# A nanobody interface on a Solitalea DUF306 domain-containing protein

Target, a DUF306 domain-containing protein from Solitalea (possibly a single domain of it): MKSKILFTAFLISIVWSGCNTVKTSGLITPENISALVGHRWNLSQLISNGNVIDIGKENIPFMEFTKENKVSGSLGCNNITGGYKFEEGKLKLSPMATTQKICPDMKVEDAFSKALGETTDFKMNEGKLQLFKGKDLLASFSK

Starting binder, a nanobody of 112 residues: EVQLVESGGGLVQAGGSLRLSCVASGIDFSSSKMAWYRQPPGNERDWVATIHYNVLGYADSVKGRFTVSRDNAKNTLYLQMNSLEPEDTATYYCWDATNDIWGQGTLVTVSS

A model of the two together, with the target as the first chain:
Amino acid sequence: MKSKILFTAFLISIVWSGCNTVKTSGLITPENISALVGHRWNLSQLISNGNVIDIGKENIPFMEFTKENKVSGSLGCNNITGGYKFEEGKLKLSPMATTQKICPDMKVEDAFSKALGETTDFKMNEGKLQLFKGKDLLASFSK
Amino acid sequence: EVQLVESGGGLVQAGGSLRLSCVASGIDFSSSKMAWYRQPPGNERDWVATIHYNVLGYADSVKGRFTVSRDNAKNTLYLQMNSLEPEDTATYYCWDATNDIWGQGTLVTVSS
């Protein structure tokens, strides 16, 4: 009557192994930049120090990219502007200029600033813009 | 335990340049939101510049003339001040906004 459940469940784990296939395509390159530019990319997920940050429903952070190698957006409280370029085939942000407002809650803005500073890779996956530090997801954006 | 020490102030003629330094100890410098403020004689302390990772901010009065930067290996915040004007005369302070710690300040005097 006991313990029937239990050891055959590892078959489910094997199915999940197939989902771990790493795709090497998805990096944003000069050849696929058109998928990035001309859209407002709204922050939909933000991870800081291994924790999911509550973005809230108002003042949603976002980024916009132009064909003229410019980036603009909002960190939640303050607006940002800057540029982007490609180095060794990878998208890199220039230092970003910010306005200087003080808002009651700066937590989302500070976590997003950290994510921007720590990003090593920009990827496009399933129509989402994603920021990575190596293999670790830092932020995800949707149109 | 946390300490910020500014240096590099002095007397300079209008049109000149100075570089201020702020050496931090006892903090996780690379993750800290750092700023420069200045207090003109007889006036309130005014924001000058902020740096947090690669996100920078400047007061309108210093844009294009001042550059904030940091060297994380040396735990040092910098303010490069070019094209100085007499109105830039002030005591300059570094501020660790993350830990809410101020330095002692360094005096900059710009003569006409």
């Amino acid at each position: 009557m006991k313990s029937k459940i239990l050891f055959t469940a590892f078959l489910i784990s094997i199915v999940w192994s197939g989902c771990n296939t790493v795709k090497t395509s998805g990096l944003i390159t000069p050849e696929n930049i058109s998928a990035l530019v001309g859209h407002r990319w709204n922050l939909s997920q933000l991870i800081s120090n291994g924790n999911v940050i509550d973005i809230g429903k108002e003042n949603i952070p976002f980024m916009e990219f132009t064909k003229e190698n410019k980036v603009s957006g909002s960190l939640g409280c303050n607006n940002i502007t800057g540029g982007y370029k490609f180095e060794e085939g990878k998208l890199k942000l220039s230092p970003m200029a910010t306005t200087q407002k003080i808002c009651p809650d700066m937590k989302v803005e500070d976590a997003f600033s950290k994510a921007l500073g720590e990003t090593t890779d920009f990827k496009m996956n399933e129509g989402k813009l994603q920021l990575f530090k190596g293999k670790d997801l830092l932020a995800s954006f949707s149109k | 335990e946390v300490q910020l020490v500014e240096s590099g102030g002095g007397l300079v003629q209008a049109g000149g340049s100075l570089r201020l330094s702020c050496v931090a100890s006892g903090i996780d410098f690379s993750s800290s939101k750092m700023a420069w403020y200045r207090q003109p004689p007889g006036n309130e302390r005014d924001w000058v510049a902020t740096i947090h990772y690669n996100v920078l901010g400047y007061a309108d009065s210093v844009k294009g003339r001042f550059t904030v930067s940091r060297d994380n290996a040396k735990n040092t915040l910098y303010l490069q001040m070019n094209s100085l004007e007499p109105e830039d005369t002030a005591t300059y302070y570094c501020w660790d906004a993350t830990n809410d710690i101020w330095g002692q300040g360094t005096l900059v005097t710009v003569s006409s």

The site on the target spans a stretch from Leu93 to Gln100, partly strand and partly loop, and a neighboring helical face that includes Asp110, Ser113, Lys114 and Gly117. Numbering is sequential along each chain and follows no antibody scheme. All structures described here are computed models, and every binding outcome is a prediction drawn from them.

The starting binder engages mainly through CDR2. Its Asn54 and Leu56 form backbone hydrogen bonds with target Met96, and Leu56 also pairs with target Thr98. Binder His52, Tyr53 and Val55 lie against the helical face. Outside CDR2, binder Lys33 forms a salt bridge with target Asp110, and framework Trp47 rests on target Gln100. Each variant is compared with the working design, the best one up to that point.

## CDR2 along the strand and helix

Variant 1 changes binder Tyr53 to Phe, Asn54 to Thr, Leu56 to Trp and Gly57 to Phe. The predicted effect is strongly negative. The original residues touch the helix and pair with the strand, but the variant has no reliable placement on the target. Added bulk beside the paired backbones may interfere, although no single substitution can be blamed.

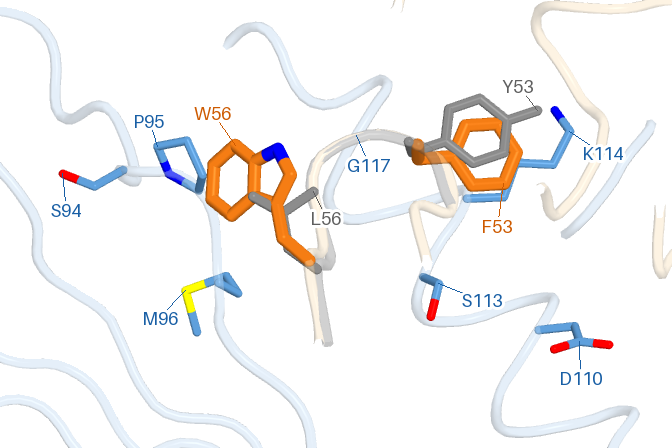
Leu56 to Trp and Tyr53 to Phe, laid onto the earlier pose near target Pro95, Met96 and Lys114, with old side chains gray, new ones orange and target residues blue. Dashes in these pictures mark polar contacts in a single prediction; the text counts only contacts that most of the models share.

Variant 2, binder Gly57 to Leu, has a large negative predicted effect. The glycine only grazes target Thr98, yet with leucine the model cannot settle on a binding position. Since phenylalanine here also belongs to an unplaced variant, the position may lack room for a large side chain or need glycine's backbone freedom.

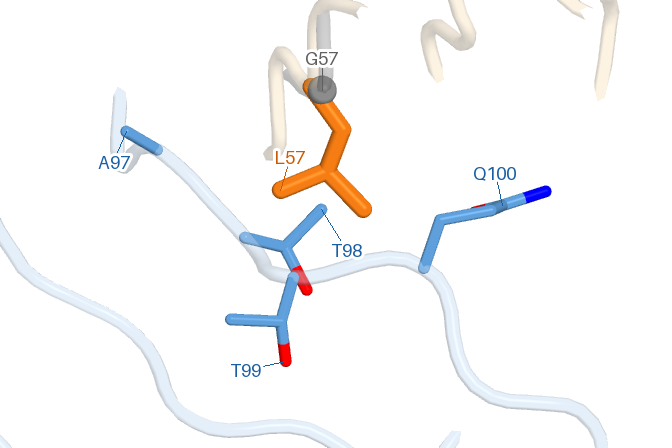
Gly57 to Leu, laid onto the earlier pose beside target Ala97, Thr98 and Gln100.

Variant 3 combines binder Thr50 to Arg, His52 to Ile, Tyr53 to Phe and Val55 to Leu, and the prediction is sharply negative. In the working design, Thr50 lies at the fringe near target Gln100, while the others meet the helical face. No dependable complex emerges, so there are no new contacts to help separate the substitutions.

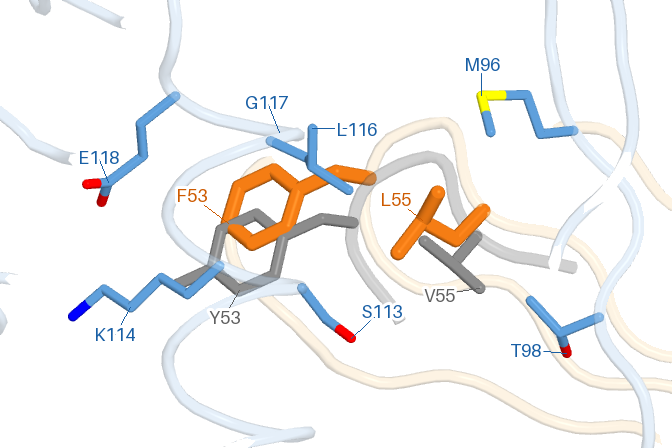
Val55 to Leu and Tyr53 to Phe near target Met96, Ser113, Lys114 and Gly117.

In variant 4, binder Val55 to Leu alone is predicted to be about neutral. Leucine keeps valine's contacts with target Thr98 and Ser113 and extends to Leu75 and Met96, while binder His52 loses its contact with Asp110. The gain and loss may offset each other, and valine stays.

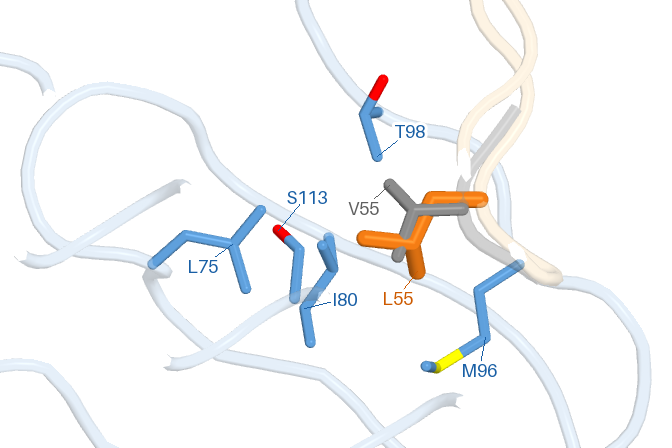
Val55 to Leu among target Leu75, Met96, Thr98 and Ser113.

Variant 5 changes binder Asn54 to Ile, with a strongly positive predicted effect. Asparagine offers only its backbone hydrogen bond to target Met96. Isoleucine retains that bond and nestles against Leu93, Met96, Leu116 and Gly117. The likely benefit is that a fitted hydrocarbon side chain now covers a nonpolar patch between strand and helix, which a polar amide suits poorly. This variant becomes the working design.

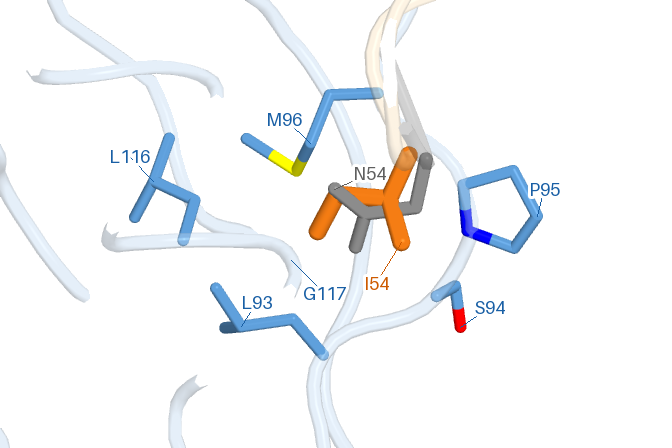
Asn54 to Ile beside target Leu93, Met96, Leu116 and Gly117.

Variant 6 changes binder Tyr53 to Trp, Ile54 to Leu, Val55 to Ala and Leu56 to Gln. Together their predicted effect is heavily negative. These positions supply much of the nonpolar contact, from target Pro95 across to Lys114, and the variant's placement is uncertain. It does not reveal whether leucine alone could serve at position 54.

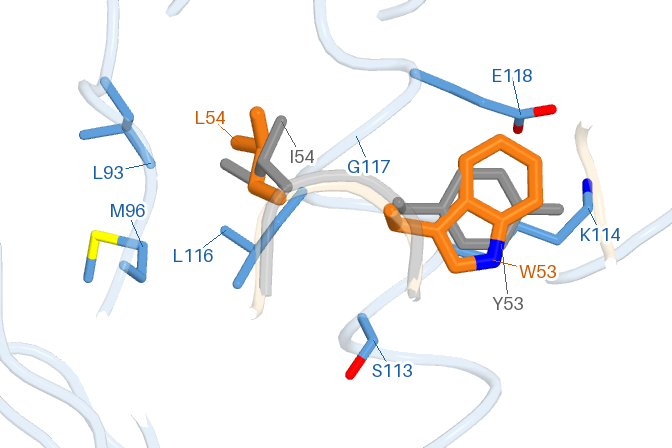
Ile54 to Leu and Tyr53 to Trp near target Leu93, Met96, Lys114 and Leu116.

## CDR2 and its neighboring loops

Variant 7 carries binder Ser32 to Ala, Val55 to Leu, Thr98 to Tyr and Asp100 to Lys. The predicted effect is positive, and all four substitutions enter the working design. In CDR3, binder Thr98 makes no lasting contact, whereas Tyr98 lies against target Asp110 and hydrogen bonds to it. Leu55 adds contact with target Met96, and binder positions 32 and 100 remain without stable contacts. Binder His52 loses touch with target Ser113, and Ile54 with Gly117. The new aromatic contact is a plausible source of the gain, but this variant does not isolate it.

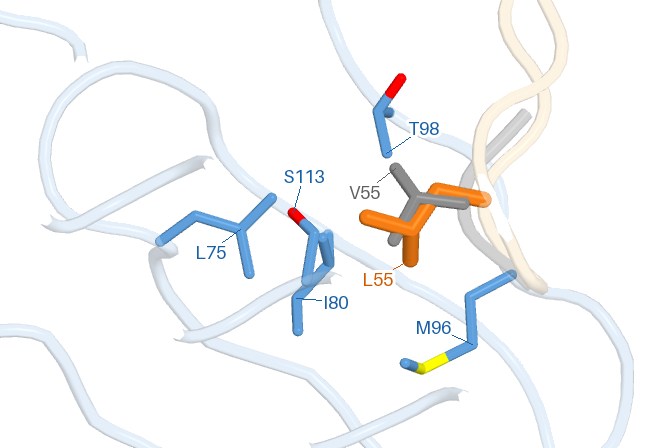
Val55 to Leu with target Leu75, Ile80, Met96, Thr98 and Ser113.

For variant 8, binder Ile54 to Tyr, the predicted effect is strongly negative. The backbone bond to target Met96 survives, but the ring lies on Pro95 and gives up isoleucine's packing with Leu93, Met96 and Leu116. Binder Tyr53 gains a hydrogen bond to target Glu118 while leaving Ser113, and His52 and Leu55 lose Asp110 and Leu75, respectively. Tyrosine is probably too large for the nonpolar patch, and the new polar contact does not compensate.

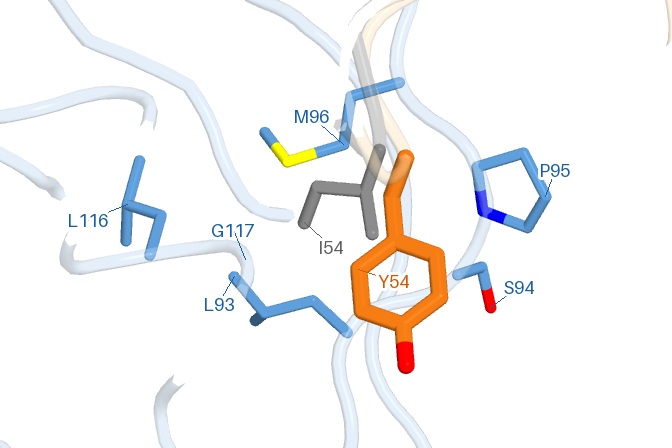
Ile54 to Tyr near target Leu93, Pro95, Met96 and Leu116.

Binder Ile54 to Lys, in variant 9, also produces a large negative predicted effect. Lysine keeps the backbone bond and touches target Gly117, but the packing with Leu93, Met96 and Leu116 disappears. A flexible, charged side chain appears to be a poor match for this hydrophobic surface.

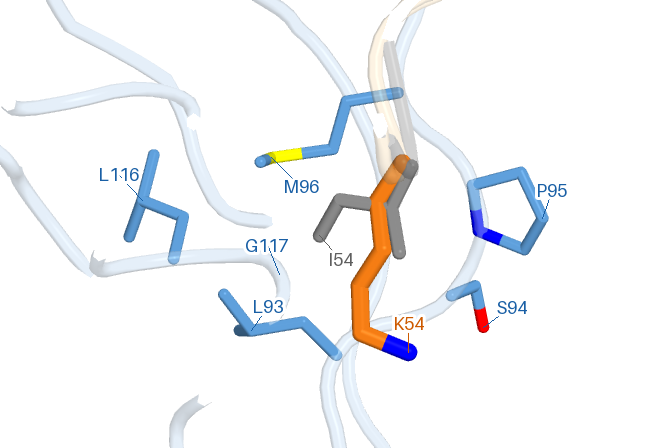
Ile54 to Lys near target Leu93, Met96, Leu116 and Gly117.

Variant 10 changes binder Thr50 to Ser, Tyr53 to Pro, Leu55 to Tyr and Leu56 to Lys, and its predicted effect is strongly negative. The working design's contacts along the helix and strand give way to an unresolved binding position. Proline could distort the loop, and tyrosine could crowd the space by target Leu75 and Met96, but neither is tested alone.

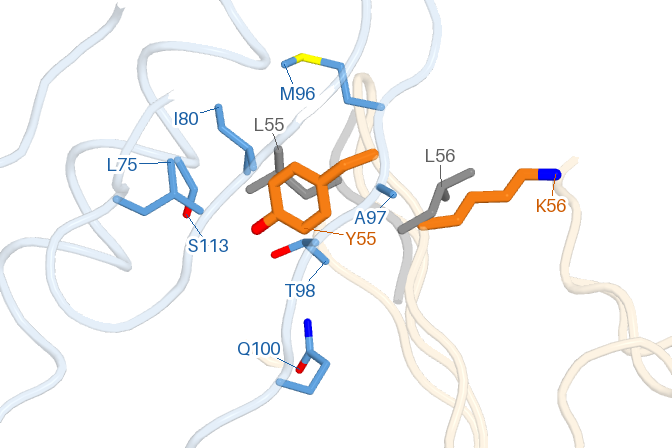
Leu55 to Tyr and Leu56 to Lys near target Leu75, Met96, Thr98 and Gln100.

Variant 11 changes only binder Tyr53 to Leu. The prediction turns sharply negative. Leucine still meets target Lys114 and Gly117 but misses Ser113. Elsewhere, binder His52 loses contact with target Asp110, Tyr98 loses its hydrogen bond to that residue, and Leu55 leaves Leu75. Tyrosine's broad ring may help seat the loop on the helix, though the multiple substitutions involving Phe and Trp leave open whether another aromatic would do.

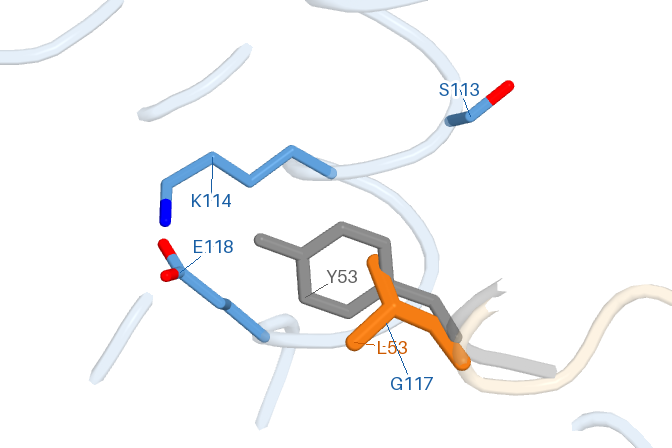
Tyr53 to Leu against target Ser113, Lys114, Gly117 and Glu118.

## The rim near target Asp110 and Gln100

With binder Lys33 to His in CDR1, variant 12 shows a large negative predicted effect. In the working design, lysine only brushes target Met106 and Asp110, and histidine holds no lasting contact. The binder's Leu55 contact with Leu75 and Tyr98 hydrogen bond to Asp110 are also lost. A shorter, mostly uncharged side chain may forfeit attraction to the aspartate.

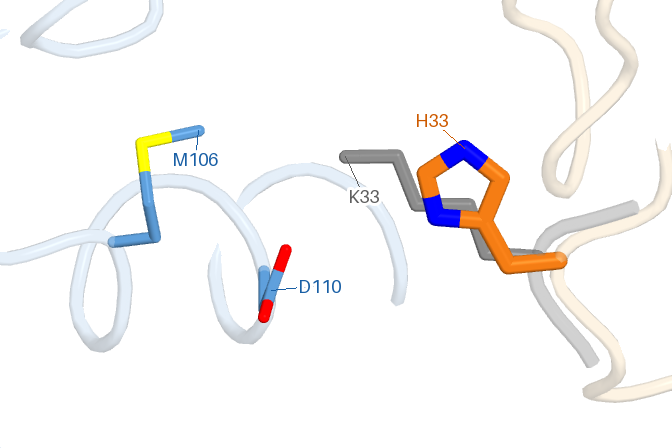
Lys33 to His near target Met106 and Asp110.

Variant 13 replaces binder Thr50 with Tyr, and the effect is predicted to be strongly negative. Threonine's marginal contact with target Gln100 becomes an equally marginal one with target Thr98. Binder Leu55 leaves Leu75, and binder Tyr98 no longer lies against Asp110. The ring may disturb the surrounding fit while adding little of its own.

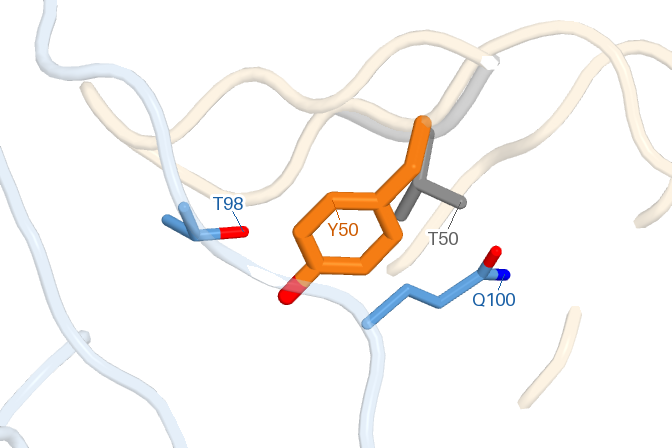
Thr50 to Tyr near target Thr98 and Gln100.

In variant 14, binder Lys33 to Arg has a negative predicted effect, milder than that of histidine. Arginine turns lysine's light contact with target Asp110 into a salt bridge, and binder His52 gains a hydrogen bond to Ser113. These contacts do not explain the decline. Positive charge alone is evidently insufficient, and lysine stays.

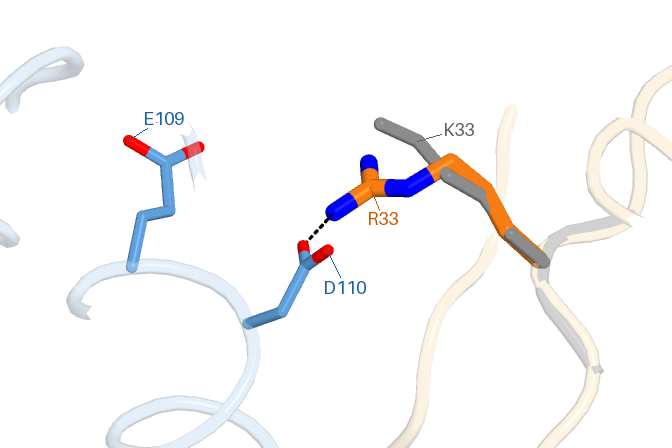
Lys33 to Arg near target Glu109 and Asp110, with the old binder laid onto the new pose.

## Side-chain packing in CDR2 and CDR3

Variant 15 returns binder Leu55 to Val, leaving predicted binding essentially unchanged. Valine keeps target Leu75, Thr98 and Ser113 and gives up Met96, while binder Ile54 regains Gly117. As in variant 4, the two side chains appear interchangeable, which suggests that leucine contributes little to the gain in variant 7. The working design retains leucine.

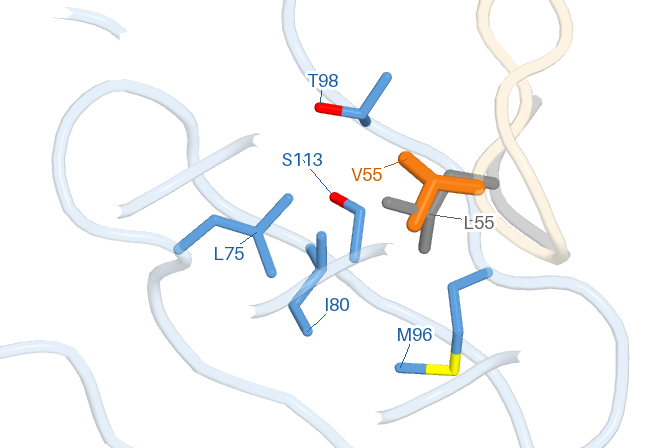
Leu55 to Val among target Leu75, Met96, Thr98 and Ser113.

Variant 16 shortens binder Ile54 to Val. The predicted effect is large and negative. Valine preserves the backbone bond but loses the packing with target Leu93, Met96 and Leu116. Binder Tyr53 also leaves Ser113, and both the His52 contact and the Tyr98 hydrogen bond with Asp110 lapse. Valine is hydrophobic and branched like isoleucine but one carbon smaller, so reach probably matters as well as nonpolar character.

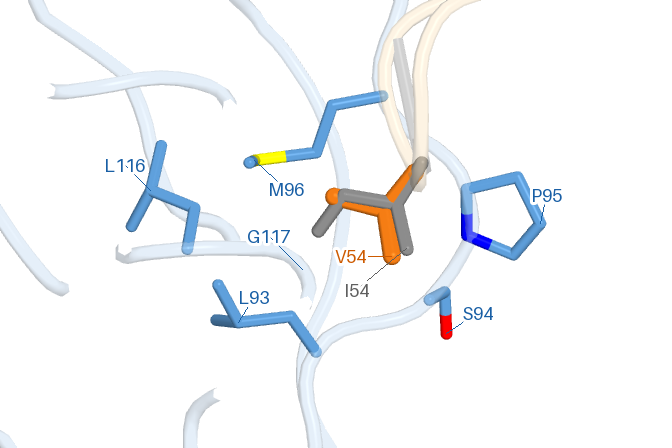
Ile54 to Val beside target Leu93, Met96 and Leu116.

Variant 17 changes binder His52 to Asn, Ile54 to Tyr, Leu55 to Gln and Leu56 to Gln, for a strongly negative predicted effect. Residues that meet target Asp110, Leu93, Leu75 and Pro95 are all replaced, and no trustworthy complex results. Tyr54 is unfavorable by itself in variant 8, and swapping leucines for polar amides may add to the loss.

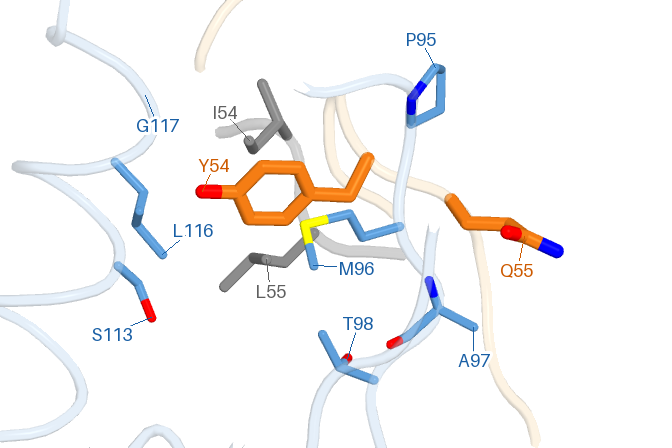
Ile54 to Tyr and Leu55 to Gln near target Pro95, Met96, Thr98 and Leu116.

Variant 18 changes binder Tyr98 to Phe, and the predicted effect is positive. The ring still lies against target Asp110, while the hydrogen bond disappears with the hydroxyl. That bond therefore seems dispensable. Removing the hydroxyl may lower the cost of shedding water or leave Asp110 more available to binder Lys33. Phe98 is carried forward.

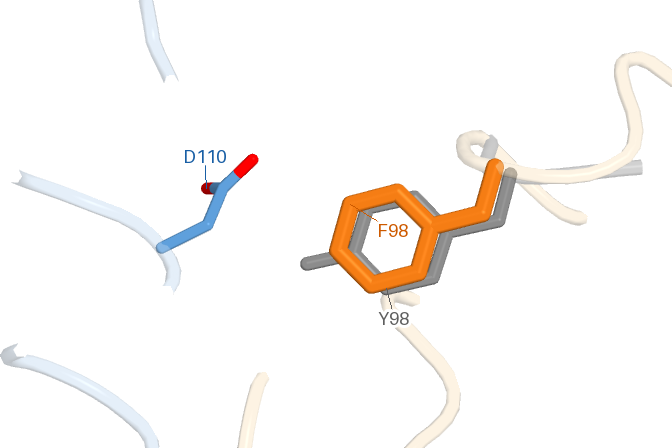
Tyr98 to Phe beside target Asp110.

## The complete interface

Variant 18 is the best design overall: EVQLVESGGGLVQAGGSLRLSCVASGIDFSSAKMAWYRQPPGNERDWVATIHYILLGYADSVKGRFTVSRDNAKNTLYLQMNSLEPEDTATYYCWDAFNKIWGQGTLVTVSS

It differs from the starting binder by Ser32 to Ala, Asn54 to Ile, Val55 to Leu, Thr98 to Phe and Asp100 to Lys. Its predicted binding is much better than that of the start, and its interface is modeled with confidence.

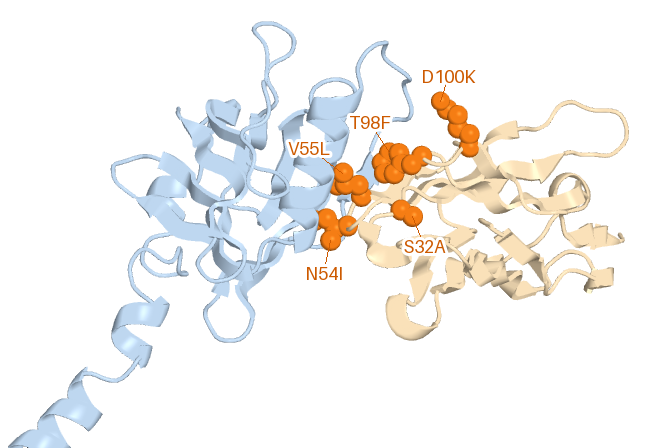
The whole final complex, with the target pale blue, the binder pale orange and side chains that differ from the start as orange spheres.

The predictions favor a CDR2 whose backbone pairs with target Met96 and Thr98 through binder positions 54 and 56. The clearest side-chain preference is isoleucine at 54, fitted against target Leu93, Met96, Leu116 and Gly117. Polar Asn, charged Lys, larger Tyr and smaller Val all fare much worse there. Binder position 55 accepts either valine or leucine, and position 53 favors tyrosine over leucine against the helix.

Around target Asp110, the favored arrangement has a salt bridge from binder Lys33, with neither histidine nor arginine matching it, and a ring at binder position 98, preferably phenylalanine. Binder Trp47, His52 and Leu56 also contact the target, but their side chains are not tested individually, and neither are those of Ala32 and Lys100.

The predictions argue against bulky residues at binder positions 50 and 57, and against remodeling much of CDR2 at once. They also show that an added hydrogen bond or salt bridge need not improve a design. On this target, they most clearly favor a close nonpolar fit beside the paired backbones.